# Antibody Fv variants against a phage gp6-like connector protein

The target was the phage gp6-like head-tail connector protein from Microbulbifer.

Target sequence: MIFDLALVKKQLIVDHSEEDEYIQSLCIAAEQAFNNYCSRTLFATDADLSGAPENAVLLTESIQLGAMVLVGSWYENREGGRKLPMPTRLLWDPYRWLNV

Starting Fv, with heavy chain (HC) and light chain (LC) each numbered sequentially: VH: EVQLVESGPALVKPTQTLTLTCSFSGFSLSTDGNGVSWIRQPPGKALEWLALILNVSSYDYITYSSSLKTRLTISKDTSKSQVVLTMTNMDPVDTATYYCARATIDEEVLQMLLDLWGRGTLVTVSS VL: QPVLTQPPSASGTPGQRVTISCSGSSSLIGRNGLSWYQQVPGTAPKLLIYGNSIRPSGVPDRFSGSKSATSASLAISGLQSEDEADYYCAAFDVGVTPTFVFGGGTKLTVL

Structure prediction before any mutation:
Amino acid sequence: MIFDLALVKKQLIVDHSEEDEYIQSLCIAAEQAFNNYCSRTLFATDADLSGAPENAVLLTESIQLGAMVLVGSWYENREGGRKLPMPTRLLWDPYRWLNV
Amino acid sequence: EVQLVESGPALVKPTQTLTLTCSFSGFSLSTDGNGVSWIRQPPGKALEWLALILNVSSYDYITYSSSLKTRLTISKDTSKSQVVLTMTNMDPVDTATYYCARATIDEEVLQMLLDLWGRGTLVTVSS
Amino acid sequence: QPVLTQPPSASGTPGQRVTISCSGSSSLIGRNGLSWYQQVPGTAPKLLIYGNSIRPSGVPDRFSGSKSATSASLAISGLQSEDEADYYCAAFDVGVTPTFVFGGGTKLTVL
């Protein structure tokens, strides 16, 4: 799992572990959302990219922050829309891999 | 009409903590993608960004200048339409005009903008 | 360490066209939208250009902006005496750590 569960829980102001599996599933979905939006393959900040796909990118604070916005949106509105929040799009858009 | 006004002490001694208040009207921090940013300008020098508080759904995202992060705290009081900046361990080099500004995200260009600024307040740090 | 670099000064006479440059790395300028702020002496900054080239309502069309991978340009055609101000380029850099970056500013003098 690329995104840090402890950081996400801190942002959500969740201090218990009863929903850890749910929040983890949101973090995994956020990773997939980043890869789909940016056409990238996201790796942890310290990952060795030898043999990685051409579209590989290392996690940055900007990517993490965009993911925390997205997970927060899903956590607070579990029946909400599929649109990426505007702050997520702002933080992630520069990482889009252009397939020309 | 949208307005922002900075208030706080004009004079601070070295090592003291500065507290500045941004009082605003004509917009809400409950609107998704709206926020307030703090920027300072030492006399005769360039603008320097300090902090941002941004509303995202039901919670706030807060970011700080990396060089000043350990000295800064930003918070809001939505009921009073105020944002507060606290800066610890003030030094004469921190003498500047401090501005608050409305931060918004333009969806068409996906860009953070400081589209309306307060008039600024001069803070002098002197022993 | 993201940096936007501007010439410290520029000048022109009324009616002329003046260009103010802003340069930086491709990861800063090439990846992020660029904005320009005008600061008339003794006043707060005002948003002048955003999205590289878009004017907010109320900004005269004689102000225009453009951007390439490592530089941006603010152009003022038909220069007027009230255009005498400091001009800052700026970006919200989403590279590694999200950070708002201002250029050093350009003092425009109208002769």

All structures, and all gains, losses and neutral effects reported here, were computational estimates rather than measurements.

1. The first mutant combined LC V96I and LC P98E in CDR-L3. V96 had formed backbone hydrogen bonds with target E61 and S62, and P98 had rested against target E61, S62 and L91. With both edits in place, predicted binding fell sharply. No reliable pose emerged, but a glutamate beside target E61 may have introduced charge repulsion.

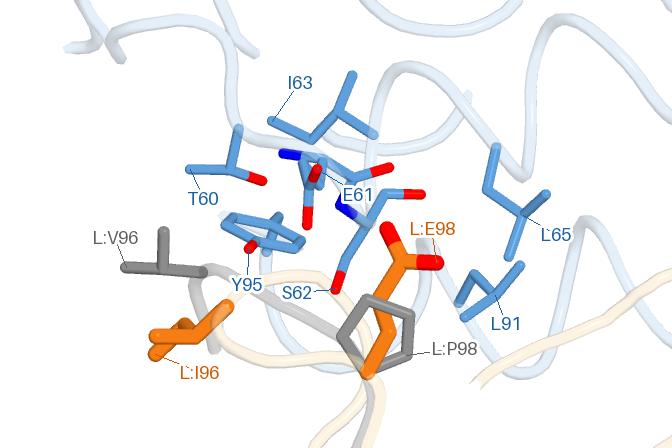
LC P98E and V96I overlaid on the earlier pose near target E61, S62, L91 and Y95, with old side chains gray, new ones orange and target residues blue. Dashes in these pictures mark polar contacts in a single prediction; some don't hold up in repeat predictions, and the text doesn't count them.

2. LC P98F was paired with HC S57N, at a CDR-H2 position that had only grazed target S73. This variant was predicted to bind much less strongly. Its pose was also uncertain. Replacing the compact proline ring with a bulky aromatic group was a plausible cause, although the edits were not separated.

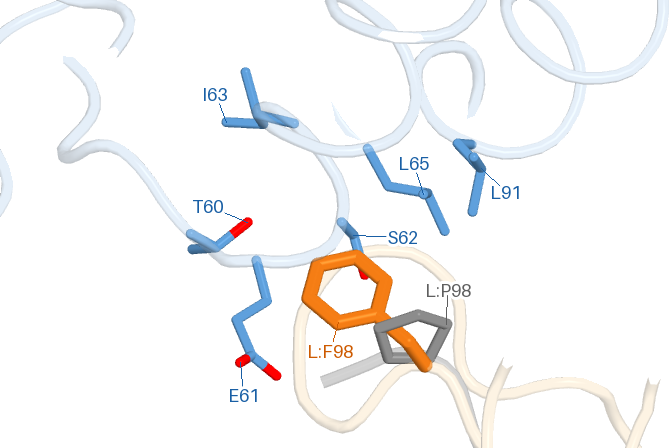
LC P98F overlaid on the earlier pose near target E61, S62, L65 and L91.

3. HC V56I and HC L110I altered residues that had contacted target V69 and P87, and target R89, L90 and D93, respectively. The pair was predicted to be neutral for binding and was not retained. I56 kept the same partners, while I110 exchanged target D93 for M86, suggesting that both sites tolerated similar aliphatic side chains.

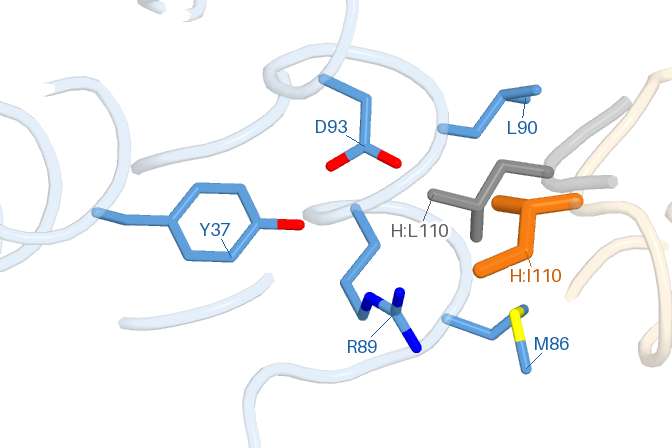
HC L110I with target M86, R89, L90 and D93.

4. HC E107H, which replaced a CDR-H3 residue lying against target M86, was combined with LC P98I. With these edits, predicted binding dropped steeply. No dependable pose was obtained. Loss of the HC charge could have contributed, but proline removal was common to all the large losses so far.

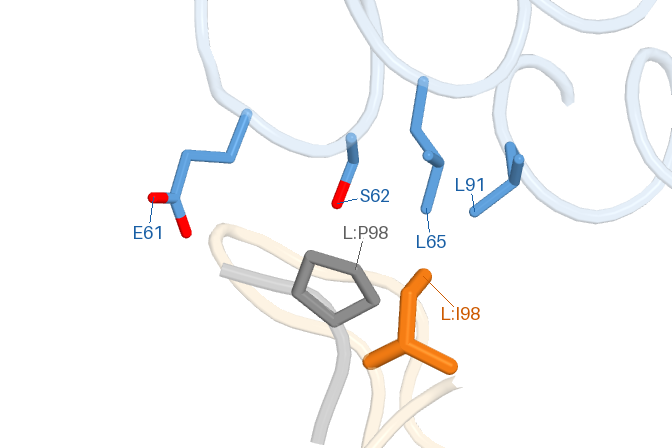
LC P98I with target E61, S62, L65 and L91.

5. LC V96R alone changed the residue whose backbone bonded to target E61 and S62. The variant was expected to bind about as strongly, and the working design was unchanged. R96 preserved those bonds, consistent with contacts made through the main chain. Elsewhere, HC Y59 gained a hydrogen bond to target Q11, and HC I105 lost contact with target L90.

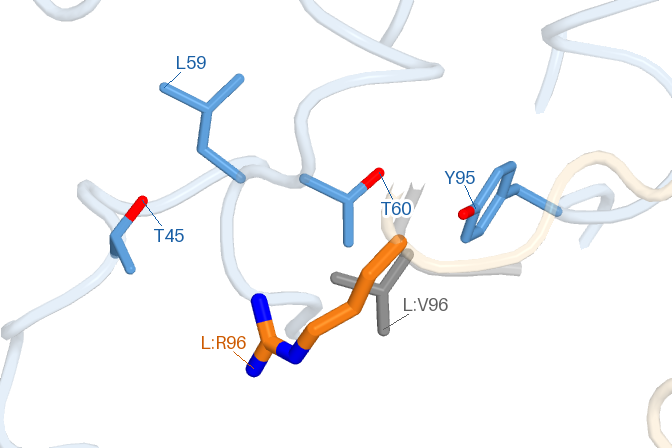
LC V96R with target L59, T60 and Y95.

6. HC L110P was combined with LC G95Q, at a glycine whose backbone had bonded to target Y95. The combination was computed to be neutral for binding and was set aside. Q95 retained the bond, whereas P110 touched only target R89. The leucine's wider contacts thus seemed dispensable, unless other shifts compensated, such as a new bond from LC R31 to the backbone of target R96.

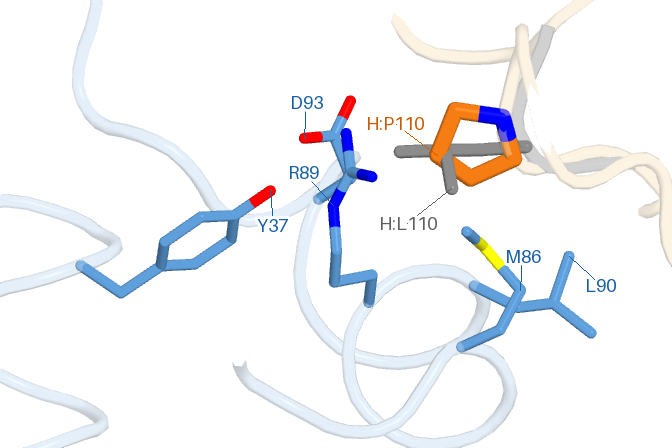
HC L110P with target M86, R89, L90 and D93.

7. HC Y61F, at a tyrosine that had lain against target L65 and V69, was tested with LC G95I. With both edits in place, predicted binding rose, and this mutant became the working design. F61 contacted target L65 and L91, and LC I95 packed against target Y95 in place of the backbone bond. HC Y59 also gained contacts with target L12 and E76. Removing a hydroxyl near leucines and adding a nonpolar side chain beside an aromatic ring may each have helped.

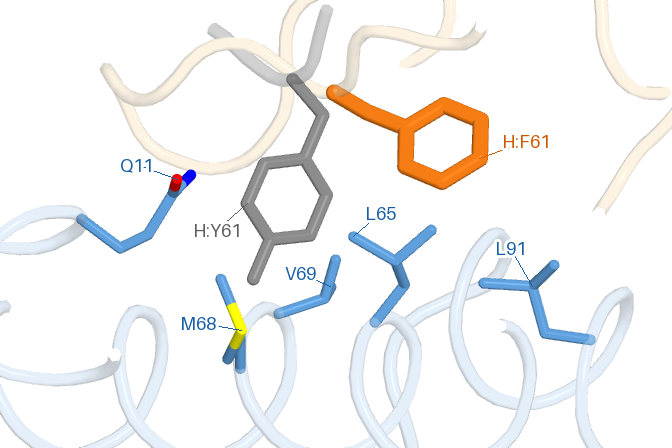
HC Y61F with target L65, M68, V69 and L91.

8. LC I95L and LC P98E replaced the residues packed against target Y95 and against target E61, S62, L65 and L91, respectively. The variant was predicted to bind far less strongly. It gave no trustworthy pose, as in the earlier P98E mutant, which cast more suspicion on the glutamate than on the conservative leucine edit.

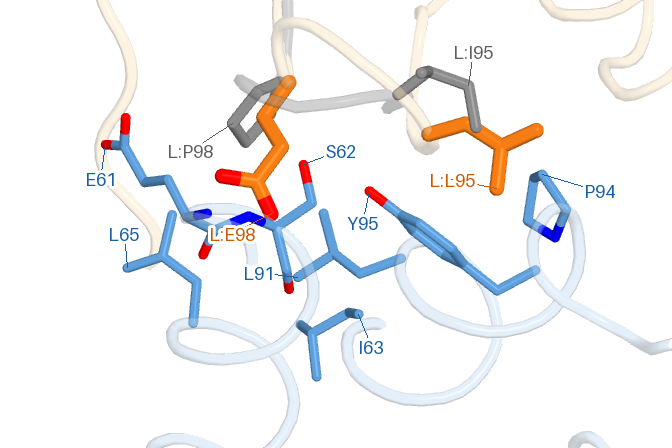
LC P98E and I95L overlaid on the earlier pose near target E61, S62, L91 and Y95.

9. LC I95L was next paired with HC V56T, at the valine touching target V69 and P87. The pair was expected to be beneficial for binding, and both edits entered the working design. T56 contacted only target V69, and LC L95 merely brushed target Y95. HC S58 gained packing against target G72 and E76, while HC Y59 gained target M68 but lost several other contacts. These changes did not clearly explain the improvement.

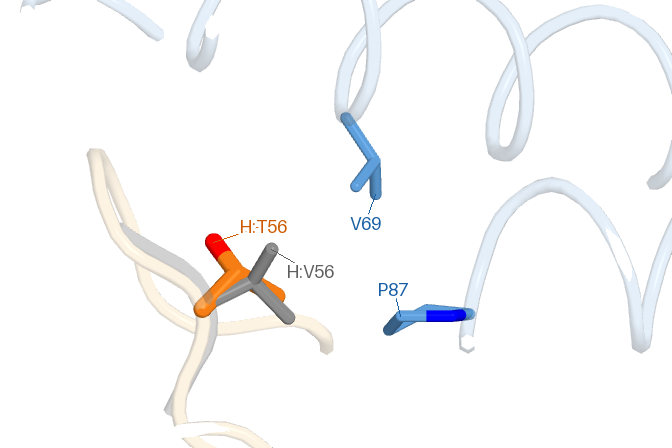
HC V56T with target V69 and P87.

10. HC L110E, at a leucine then touching target R89 and D93, was combined with LC P98F, at the proline then touching target S62, L65 and L91. With these edits, predicted binding fell sharply. E110 lay near the like-charged target D93. F98 still contacted the proline's site, but LC V94 lost its packing on target L91 and its bond to target Y95. Charge repulsion and a displaced CDR-L3 were both plausible causes.

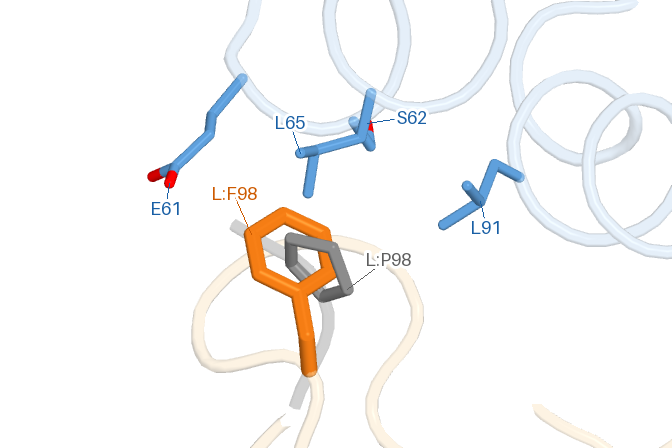
LC P98F with target E61, S62, L65 and L91.

11. LC G33K changed a CDR-L1 residue that had no persistent target contact. The variant was predicted to bind about as strongly and was not kept. The lysine made no lasting contact either, suggesting that this position lay outside the interface.

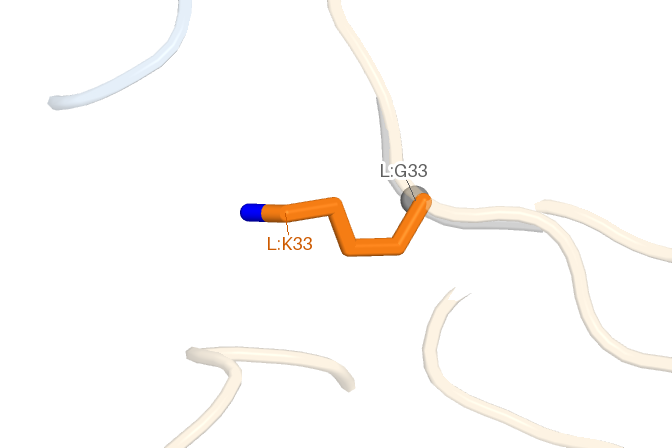
LC G33K, with no target residue close enough to be drawn.

12. HC Q111R replaced a CDR-H3 glutamine that had only grazed target L90. The edit was computed to be detrimental to binding. Arginine remained just as marginal, while packing on target Y95 passed from LC V94 to LC L95. The contacts offered no clear explanation, though a charge near this nonpolar patch may have been unfavorable.

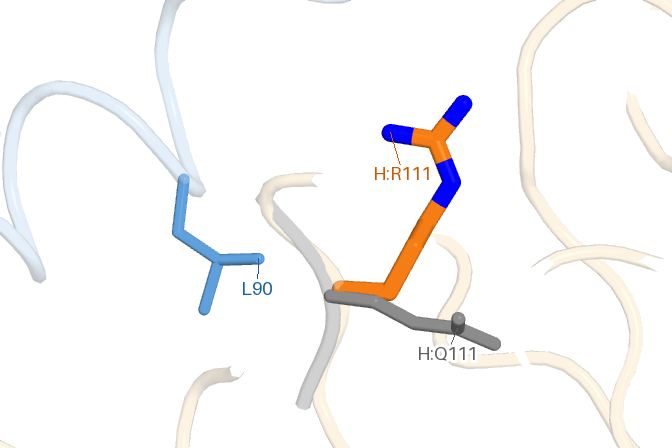
HC Q111R with target L90.

13. HC Y59W enlarged an aromatic residue that had contacted target Q11, M68 and V69. With tryptophan in place, predicted binding stayed level, so tyrosine was retained. W59 kept those partners and also reached target L65, indicating room for a larger ring but no evident benefit.

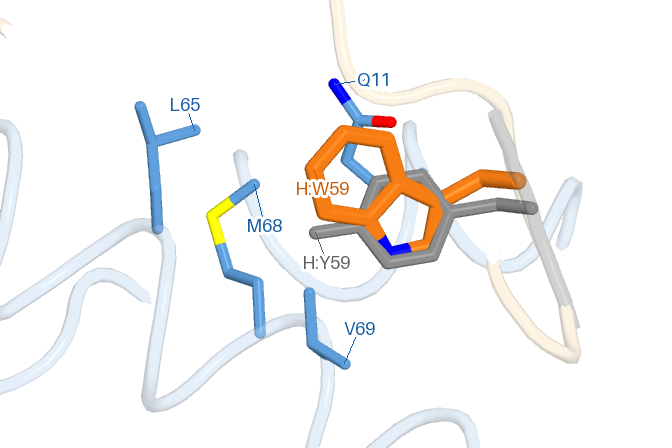
HC Y59W with target Q11, L65, M68 and V69.

14. HC T56S and LC F92V shortened side chains that had touched target V69 and L90, respectively. The variant was expected to bind less strongly. S56 contacted target P87 instead, and V92 made no stable contact. Either edit could have cost nonpolar packing, through loss of the threonine's methyl group or the phenylalanine's ring.

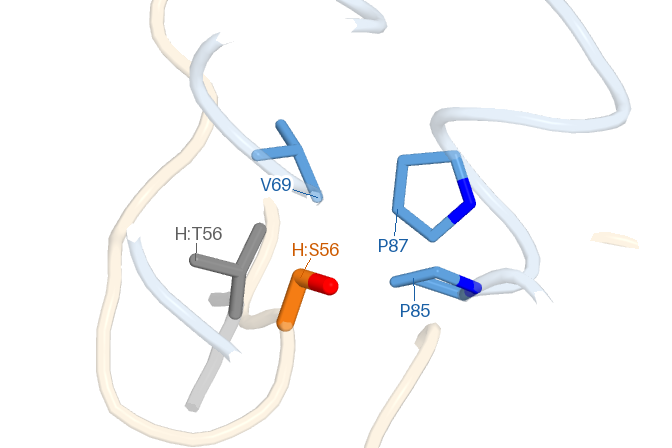
HC T56S with target V69, P85 and P87.

15. LC V96G removed the side chain from a residue whose backbone then bonded to target E61, S62 and Y95. The edit was predicted to be beneficial for binding and was retained. G96 kept the bonds to target S62 and Y95 but not E61. LC L95 now packed against target P94 and Y95, LC V94 lost its packing on Y95, and LC P98 regained target E61. Since arginine had been neutral here, glycine's backbone freedom may have let the loop settle more favorably.

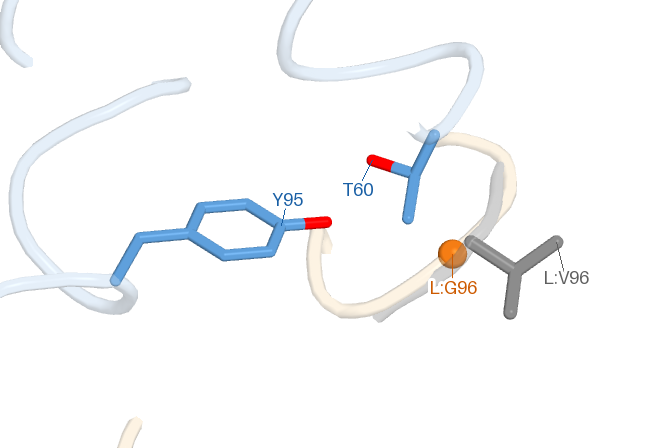
LC V96G with target T60 and Y95.

Mutant 15 was the best design overall, carrying HC V56T, HC Y61F, LC G95L and LC V96G. It was predicted to bind far more strongly than the starting Fv, with moderate confidence in the modelled interface.

Final sequence: VH: EVQLVESGPALVKPTQTLTLTCSFSGFSLSTDGNGVSWIRQPPGKALEWLALILNTSSYDFITYSSSLKTRLTISKDTSKSQVVLTMTNMDPVDTATYYCARATIDEEVLQMLLDLWGRGTLVTVSS VL: QPVLTQPPSASGTPGQRVTISCSGSSSLIGRNGLSWYQQVPGTAPKLLIYGNSIRPSGVPDRFSGSKSATSASLAISGLQSEDEADYYCAAFDVLGTPTFVFGGGTKLTVL

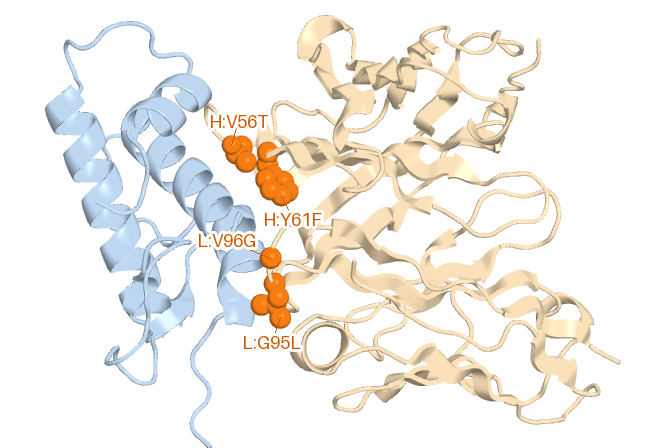
The final complex, with the target pale blue, the binder pale orange and side chains that differ from the start shown as orange spheres.

Overall, the predictions favored nonpolar cover of the target's helices. HC Y59 and F61 supplied aromatic rings against target Q11, L65, M68, V69 and L91, and the small, branched HC T56 met target V69 and P87. HC I105 and LC F92 covered target L90, while HC E107 formed salt bridges with target K83 and R89. In CDR-L3, the preferred arrangement had backbone bonds from LC V94 and G96 to target S62 and Y95, an aliphatic LC 95 beside target P94 and Y95, and proline at LC 98.

The clearest change to avoid was replacing LC P98: every such mutant suffered a large predicted loss, although each carried a second edit. Arginine at HC 111 was also disfavored, as were, less certainly, acidic side chains beside target E61 or D93 and the joint shortening of HC T56 and LC F92.